# Mutating a minibinder against a nucleotidyl transferase domain

The target is a polymerase nucleotidyl transferase domain-containing protein from Betaproteobacteria.

Target sequence: MAEHWRARLRDGRHTLREAYAVGMSPGRLLHQHARLIDRVLVEVWRALAPVRGGALVATGGYGRGELFPHSDVDLLVLLAREPSPQEHERLAKLIGLLWDIGIEAGHSVRTVES

Starting binder: DPEERLRRIFAAIVDAIKKNEDGARAIGFRIEAMDPEFLRALYRFAEKNRDKIPEELIEELEELLEER

Backbone model:
């Protein structure tokens, strides 16, 4: 599973590097990199299912579609209530997996009311 | 479809938070759509931020809560 996502990121980033070399604008490169990360994050989120109810929110430069090759991927996890210990552990595993596959992710957790 | 309706409402609420956090956009949901606690929390959040959230979405949340 992780090897699949790692390979997809490697191949997608390689494709973007080639497109940039033959004329893709810098702004489009950053935007397309953010979209590649979106697609992988959606798959990982769905597969790990770390919470029963919540949202994954892109923020910062990543959220704006301005994702440089080595930028941190800033994430917000929005929940209805404080995470249980089990949910907290699963969220930590999700972040660890993102690092393993090549996404340098940082995260914060908010409840809908905070 | 209740699950899709909930996703749209949640996405709209997250987009409204965008004014308070630069670049915020929803990219994934985990919907346990039959969780009334989550619906009530969404409604309370939406009420506290009524000026930032489209009224038709608040009305949809109210309808979902009344069905429960």
């Amino acid at each position: 599973m992780a090897e699949h996502w790692r390979a997809r990121l490697r191949d997608g980033r390689h494709t973007l590097r080639e497109a940039y070399a033959v004329g893709m604008s810098p702004g489009r490169l950053l935007h397309q990199h953010a979209r590649l990360i979106d697609r992988v994050l959606v798959e990982v989120w769905r597969a790990l299912a770390p919470v029963r109810g919540g949202a994954l929110v892109a923020t910062g430069g990543y959220g704006r579609g301005e994702l440089f090759p080595h930028s941190d991927v800033d994430l917000l996890v929005l929940l209805a209530r404080e995470p249980s210990p089990q949910e907290h552990e699963r969220l930590a595993k999700l972040i660890g997996l993102l690092w393993d596959i090549g996404i340098e992710a940082g995260h914060s957790v908010r409840t809908v009311e905070s | 479809d209740p699950e899709e309706r909930l996703r749209r409402i949640f996405a709209a609420i997250v987009d409204a938070i965008k004014k308070n956090e630069d670049g915020a956009r929803a990219i994934g949901f985990r919907i346990e759509a039959m969780d009334p606690e989550f619906l009530r929390a969404l409604y309370r959040f939406a009420e506290k931020n009524r000026d930032k959230i489209p009224e038709e979405l608040i009305e949809e949340l109210e309808e979902l809560l009344e069905e429960r």

All structures and outcomes here are computed predictions, with nothing measured in a lab.

## Trial 1

What do binder mutations A16I, A24I, I27V and F29P do?

Prediction: They come out ahead and form the new parent sequence. In the binder's strand, V27 keeps its backbone hydrogen bond to target L56 but loses side-chain contact with L56 and Y62. Loop residue P29 still meets target A55, while I16 and I24 touch little or nothing. Binder E21 gains a hydrogen bond to target T59, but no single mutation can be credited.

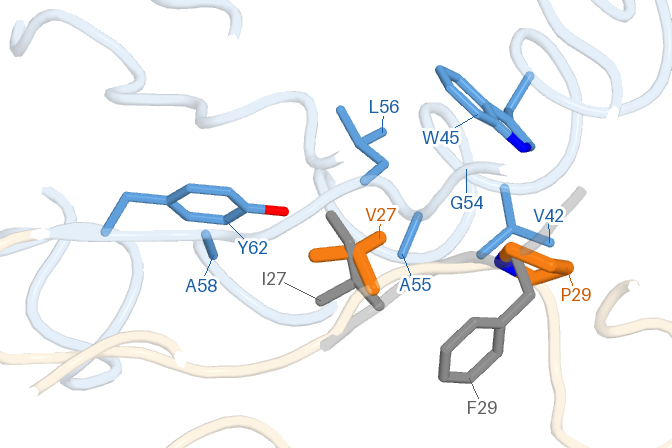
I27V and F29P near target A55, L56 and A58, with old side chains gray, new ones orange and target residues blue. Throughout, dashed lines are the polar contacts of just the one model drawn; only those that persist from model to model count as bonds in the text.

## Trial 2

How do R8A, I9L and G28V fare?

Prediction: They are predicted to impair binding. Strand residue V28 adds side-chain contacts with target V42, W45 and L56, while first-helix positions 8 and 9 stay off the interface. Binder K18 and D35 each lose a contact, but the cause of the setback is unclear.

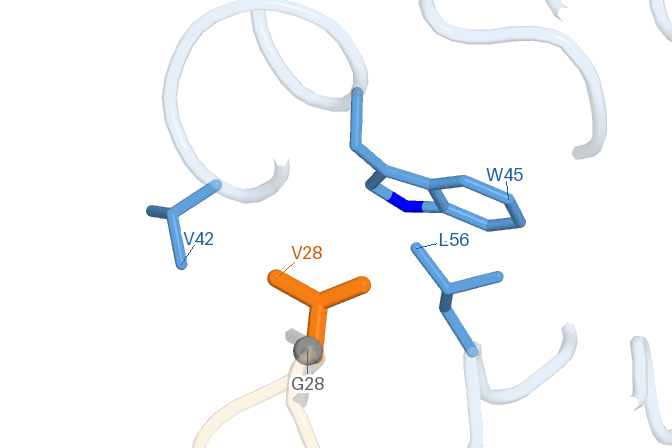
G28V beside target V42, W45 and L56.

## Trial 3

What follows from K18E, I24F, R30G and D35W?

Prediction: The variant comes out far behind, with no reliable docking. In the parent sequence, helix residue K18 lies against target L76 and R110, and loop residue D35 pairs with target R52. Tryptophan cannot form that salt bridge, which may contribute. Positions 24 and 30 had little or no contact.

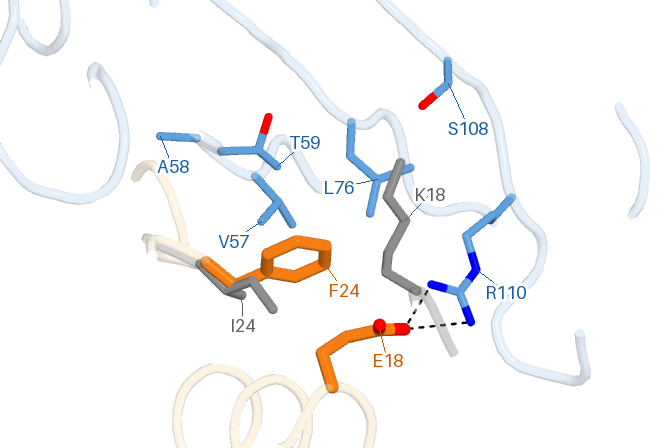
I24F and K18E with target T59, L76, S108 and R110.

## Trial 4

What happens with F10L, V27I and F38D?

Prediction: Affinity is expected to fall sharply. Second-helix F38 covers a largely nonpolar target patch including A55, L78 and V112; D38 keeps only A80 and adds a salt bridge to R81. First-helix L10 trades target A55 and V57 for G54. The lost aromatic coverage plausibly outweighs the wider reach of I27.

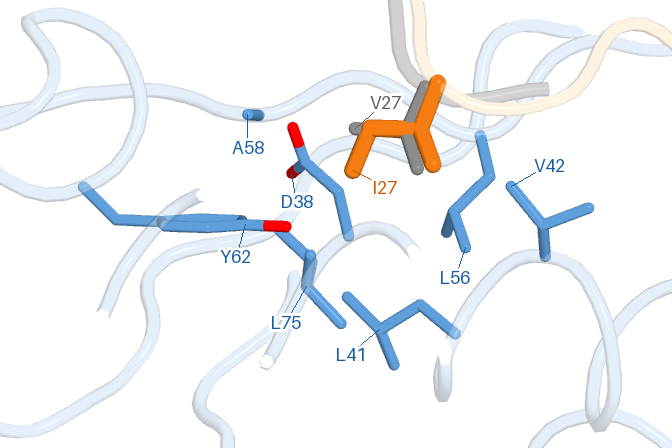
V27I among target L41, L56, A58 and Y62.

## Trial 5

How do I17A, G23F and D35V affect the binder?

Prediction: They are predicted to be very harmful, leaving its placement uncertain. Alanine shortens a helix side chain that rested on target V112, and valine removes the charge paired with target R52. Phenylalanine may also crowd the loop where G23 skimmed target G60 and G63.

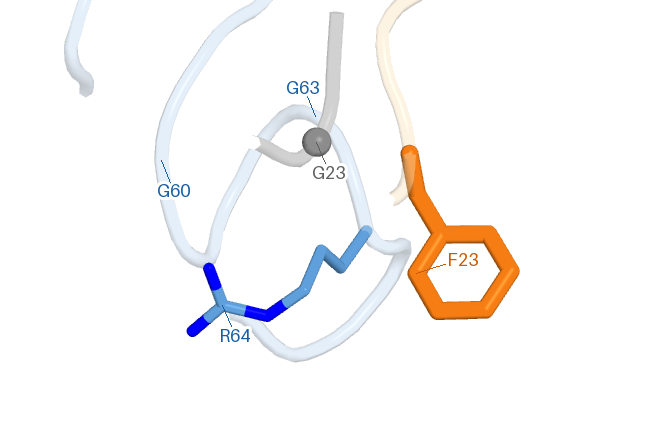
G23F near target G60, G63 and R64.

## Trial 6

What is the effect of R25M, V27T, G28I and R44Y?

Prediction: The variant is predicted to bind far worse, and no dependable complex emerges. Strand residue R25 had a salt bridge to target D38 and hydrogen bonds to the backbone of Y62 and G63, chemistry that methionine lacks. R44Y removes the salt bridge to target E113, and V27T puts a hydroxyl at a nonpolar contact.

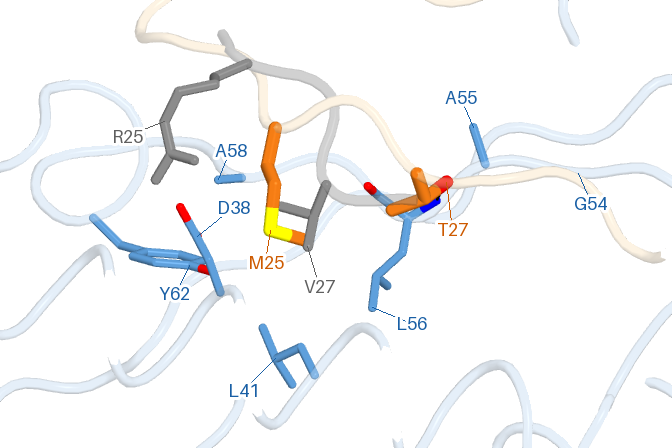
R25M and V27T with target D38, L41, A58 and Y62.

## Trial 7

Where do G23P, V27I and F45L lead?

Prediction: They come out far behind. Loop residue P23 touches target R64, I27 reaches L56 and Y62 but leaves A58, and second-helix L45 retains V112. Binder E21 loses its hold on target T59, so proline may be distorting the loop, though this is not tested separately.

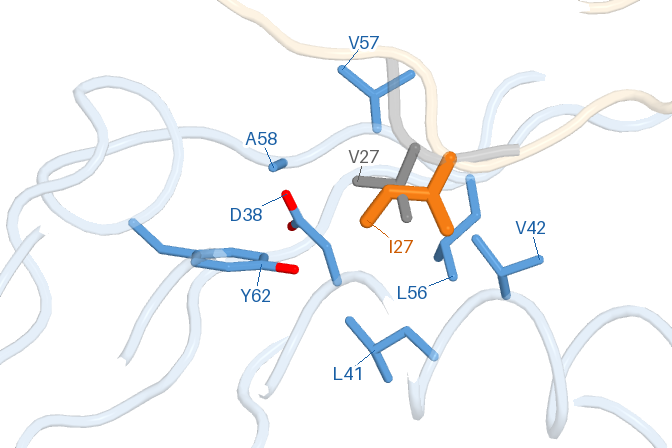
V27I near target L41, L56 and Y62.

## Trial 8

What about E21D, I24L and R25H?

Prediction: A large drop in affinity is expected, and the binder has no trustworthy position. Aspartate shortens the loop side chain that hydrogen-bonded to target T59. Histidine, shorter than arginine and mostly neutral, probably cannot replace the salt bridge to target D38.

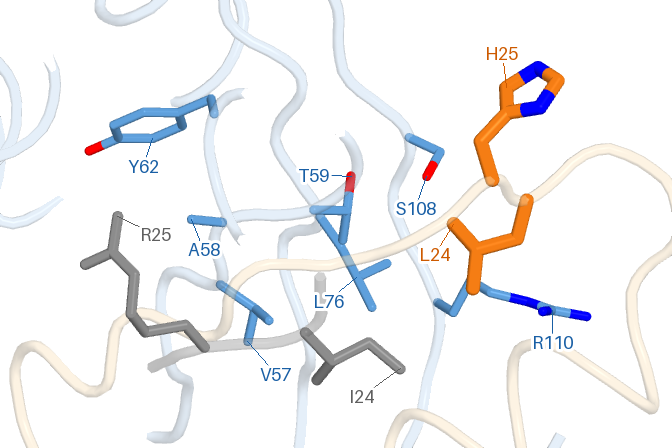
R25H and I24L laid onto the parent sequence's pose, with target A58, T59 and Y62.

## Trial 9

How does the combination I9L, G28V and I31P perform?

Prediction: It is predicted to improve binding and becomes the parent sequence. V28 again meets target V42, W45 and L56, while L9 and loop residue P31 make no lasting contact. Trial 2 differs only at positions 8 and 31, so keeping R8, adding P31, or both accounts for the difference. Effects on the binder's own fold are a possible reason.

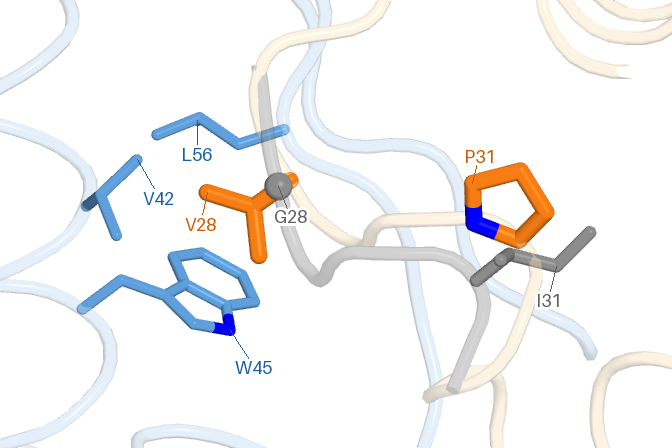
G28V and I31P, with target V42, W45 and L56.

## Trial 10

What do A26L, V28F and E32N bring?

Prediction: They are expected to enhance affinity and are carried forward. F28 keeps the backbone bond to target L56, and its ring spans V42, W45 and R46. Strand residue L26 only grazes the target, and loop residue N32 stays clear. The ring's fit to this helix face is a plausible, unisolated explanation.

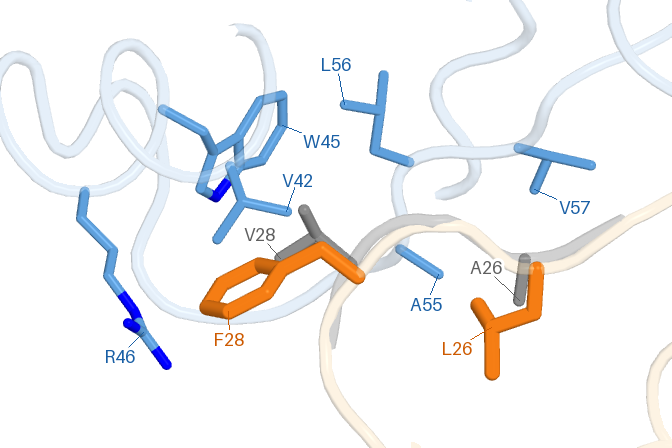
V28F and A26L with target V42, W45, R46 and L56.

## Trial 11

What results from I17W, D22L, R25V and F38V?

Prediction: The set is predicted to be very harmful, with no convincing bound arrangement. Loop residue D22 and strand residue R25 give up the charges that paired with target R64 and D38. Valine also shrinks the broad F38 side chain, while tryptophan adds bulk where I17 met target L78 and V112.

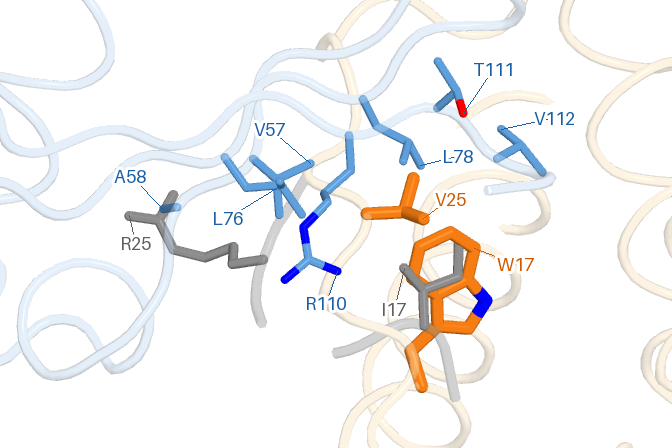
R25V and I17W laid onto the parent sequence's pose, with target A58, L78 and V112.

## Trial 12

How do F10W, L26N and F28K compare with the parent sequence?

Prediction: They come out far behind, and the docking is unresolved. Lysine replaces the ring against target V42 and W45 with a positive charge near R46. Tryptophan may be too large where F10 met target A55, V57 and L78.

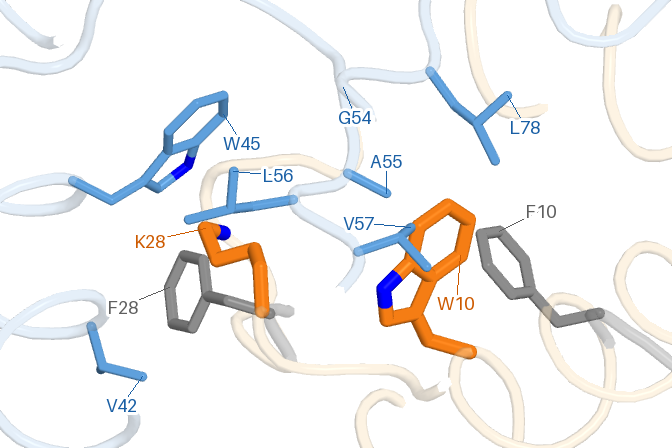
F28K and F10W with target V42, W45, A55 and L78.

## Trial 13

What changes with I17T, A41L and L42G?

Prediction: Binding is predicted to be much worse. All three helix positions touched target V112; now the binder shifts and none keeps a stable contact. Leucine may not fit the space A41 occupied beside target A80, while threonine and glycine offer less nonpolar surface.

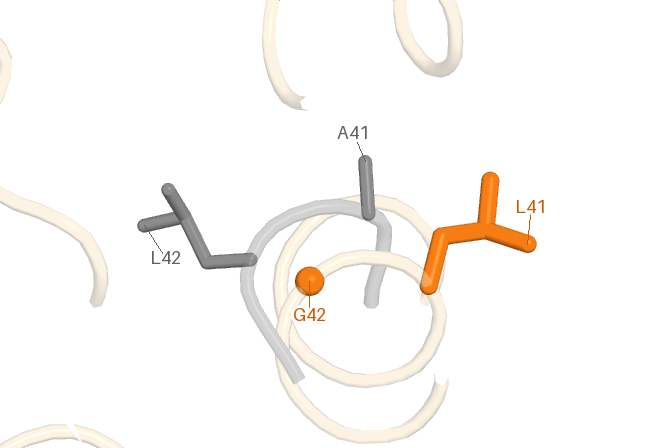
A41L and L42G with the old binder laid onto the new pose, and no target residue close enough to draw.

## Trial 14

What is the outcome of F10S, I17W and P29S?

Prediction: They are expected to reduce affinity greatly. W17 adds contacts with target L76 and R110, but S10 loses A55, V57 and L78, and S29 only brushes A55. Binder D22 also loses its backbone bond to target G60. A larger residue at 17 apparently cannot offset these losses.

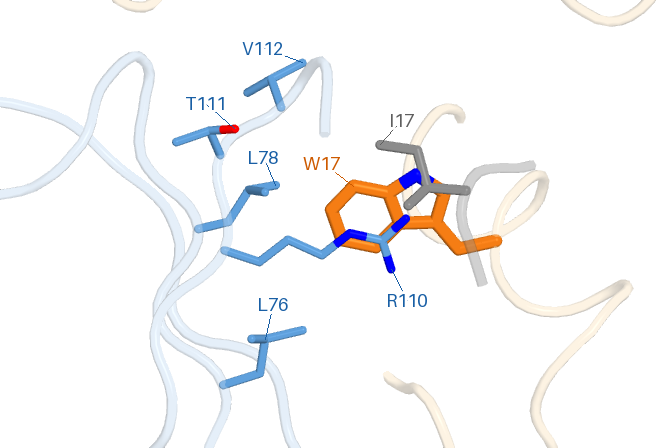
I17W with the old binder laid onto the new pose, near target L76, L78, R110 and V112.

## Trial 15

How do V14I, K18W and R44N turn out?

Prediction: They come out behind. In the first helix, I14 settles against target V57 and L78, and W18 adds L78 while removing a positive charge near R110. However, N44 loses the salt bridge to target E113, which may cost more than the added packing returns.

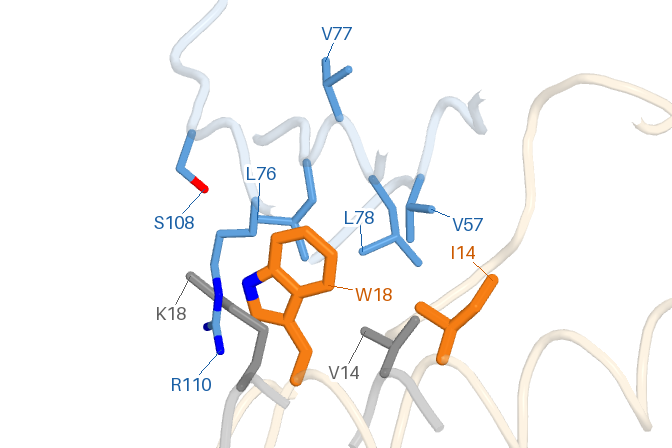
K18W and V14I with target V57, L76, L78 and R110.

## Trial 16

What comes of F28W, E37I and F38Y?

Prediction: They are predicted to impair binding severely. W28 keeps the contacts of F28, but I37 loses the salt bridge to target R81 and Y38 leaves its whole patch. The tyrosine hydroxyl may be unwelcome there, although E37I could also loosen the second helix's hold.

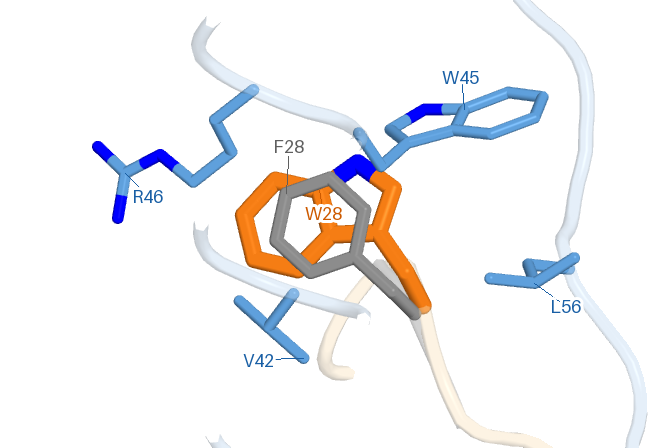
F28W against target V42, W45, R46 and L56.

## The final design

The best design comes from trial 10 and also carries the mutations of trials 1 and 9. It is predicted to bind far better than the starting binder, with a confidently modelled interface.

Final sequence: DPEERLRRLFAAIVDIIKKNEDGIRLVFPRPNAMDPEFLRALYRFAEKNRDKIPEELIEELEELLEER

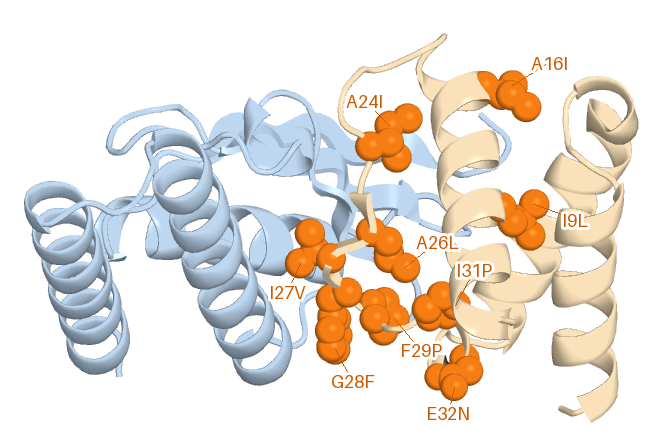
The final complex, with the target pale blue, the binder pale orange and side chains that differ from the start as orange spheres.

## What this target wants

The predictions favor a binder strand that pairs with the backbone of target L56 and A58, carrying a compact nonpolar V27 and an aromatic F28 against target V42, W45 and R46. They also favor nonpolar helix faces over target A55, L78, A80 and V112: binder F10, I17, F38, L42 and F45, with a small A41.

Around this core, the favored design keeps five salt bridges: binder D22, R25, D35, E37 and R44 with target R64, D38, R52, R81 and E113, respectively.

The predictions argue against removing those charges, replacing F10, F38 or the flexible G23, and adding bulk merely to gain contacts. Because every trial combines mutations, these preferences for individual positions remain inferences.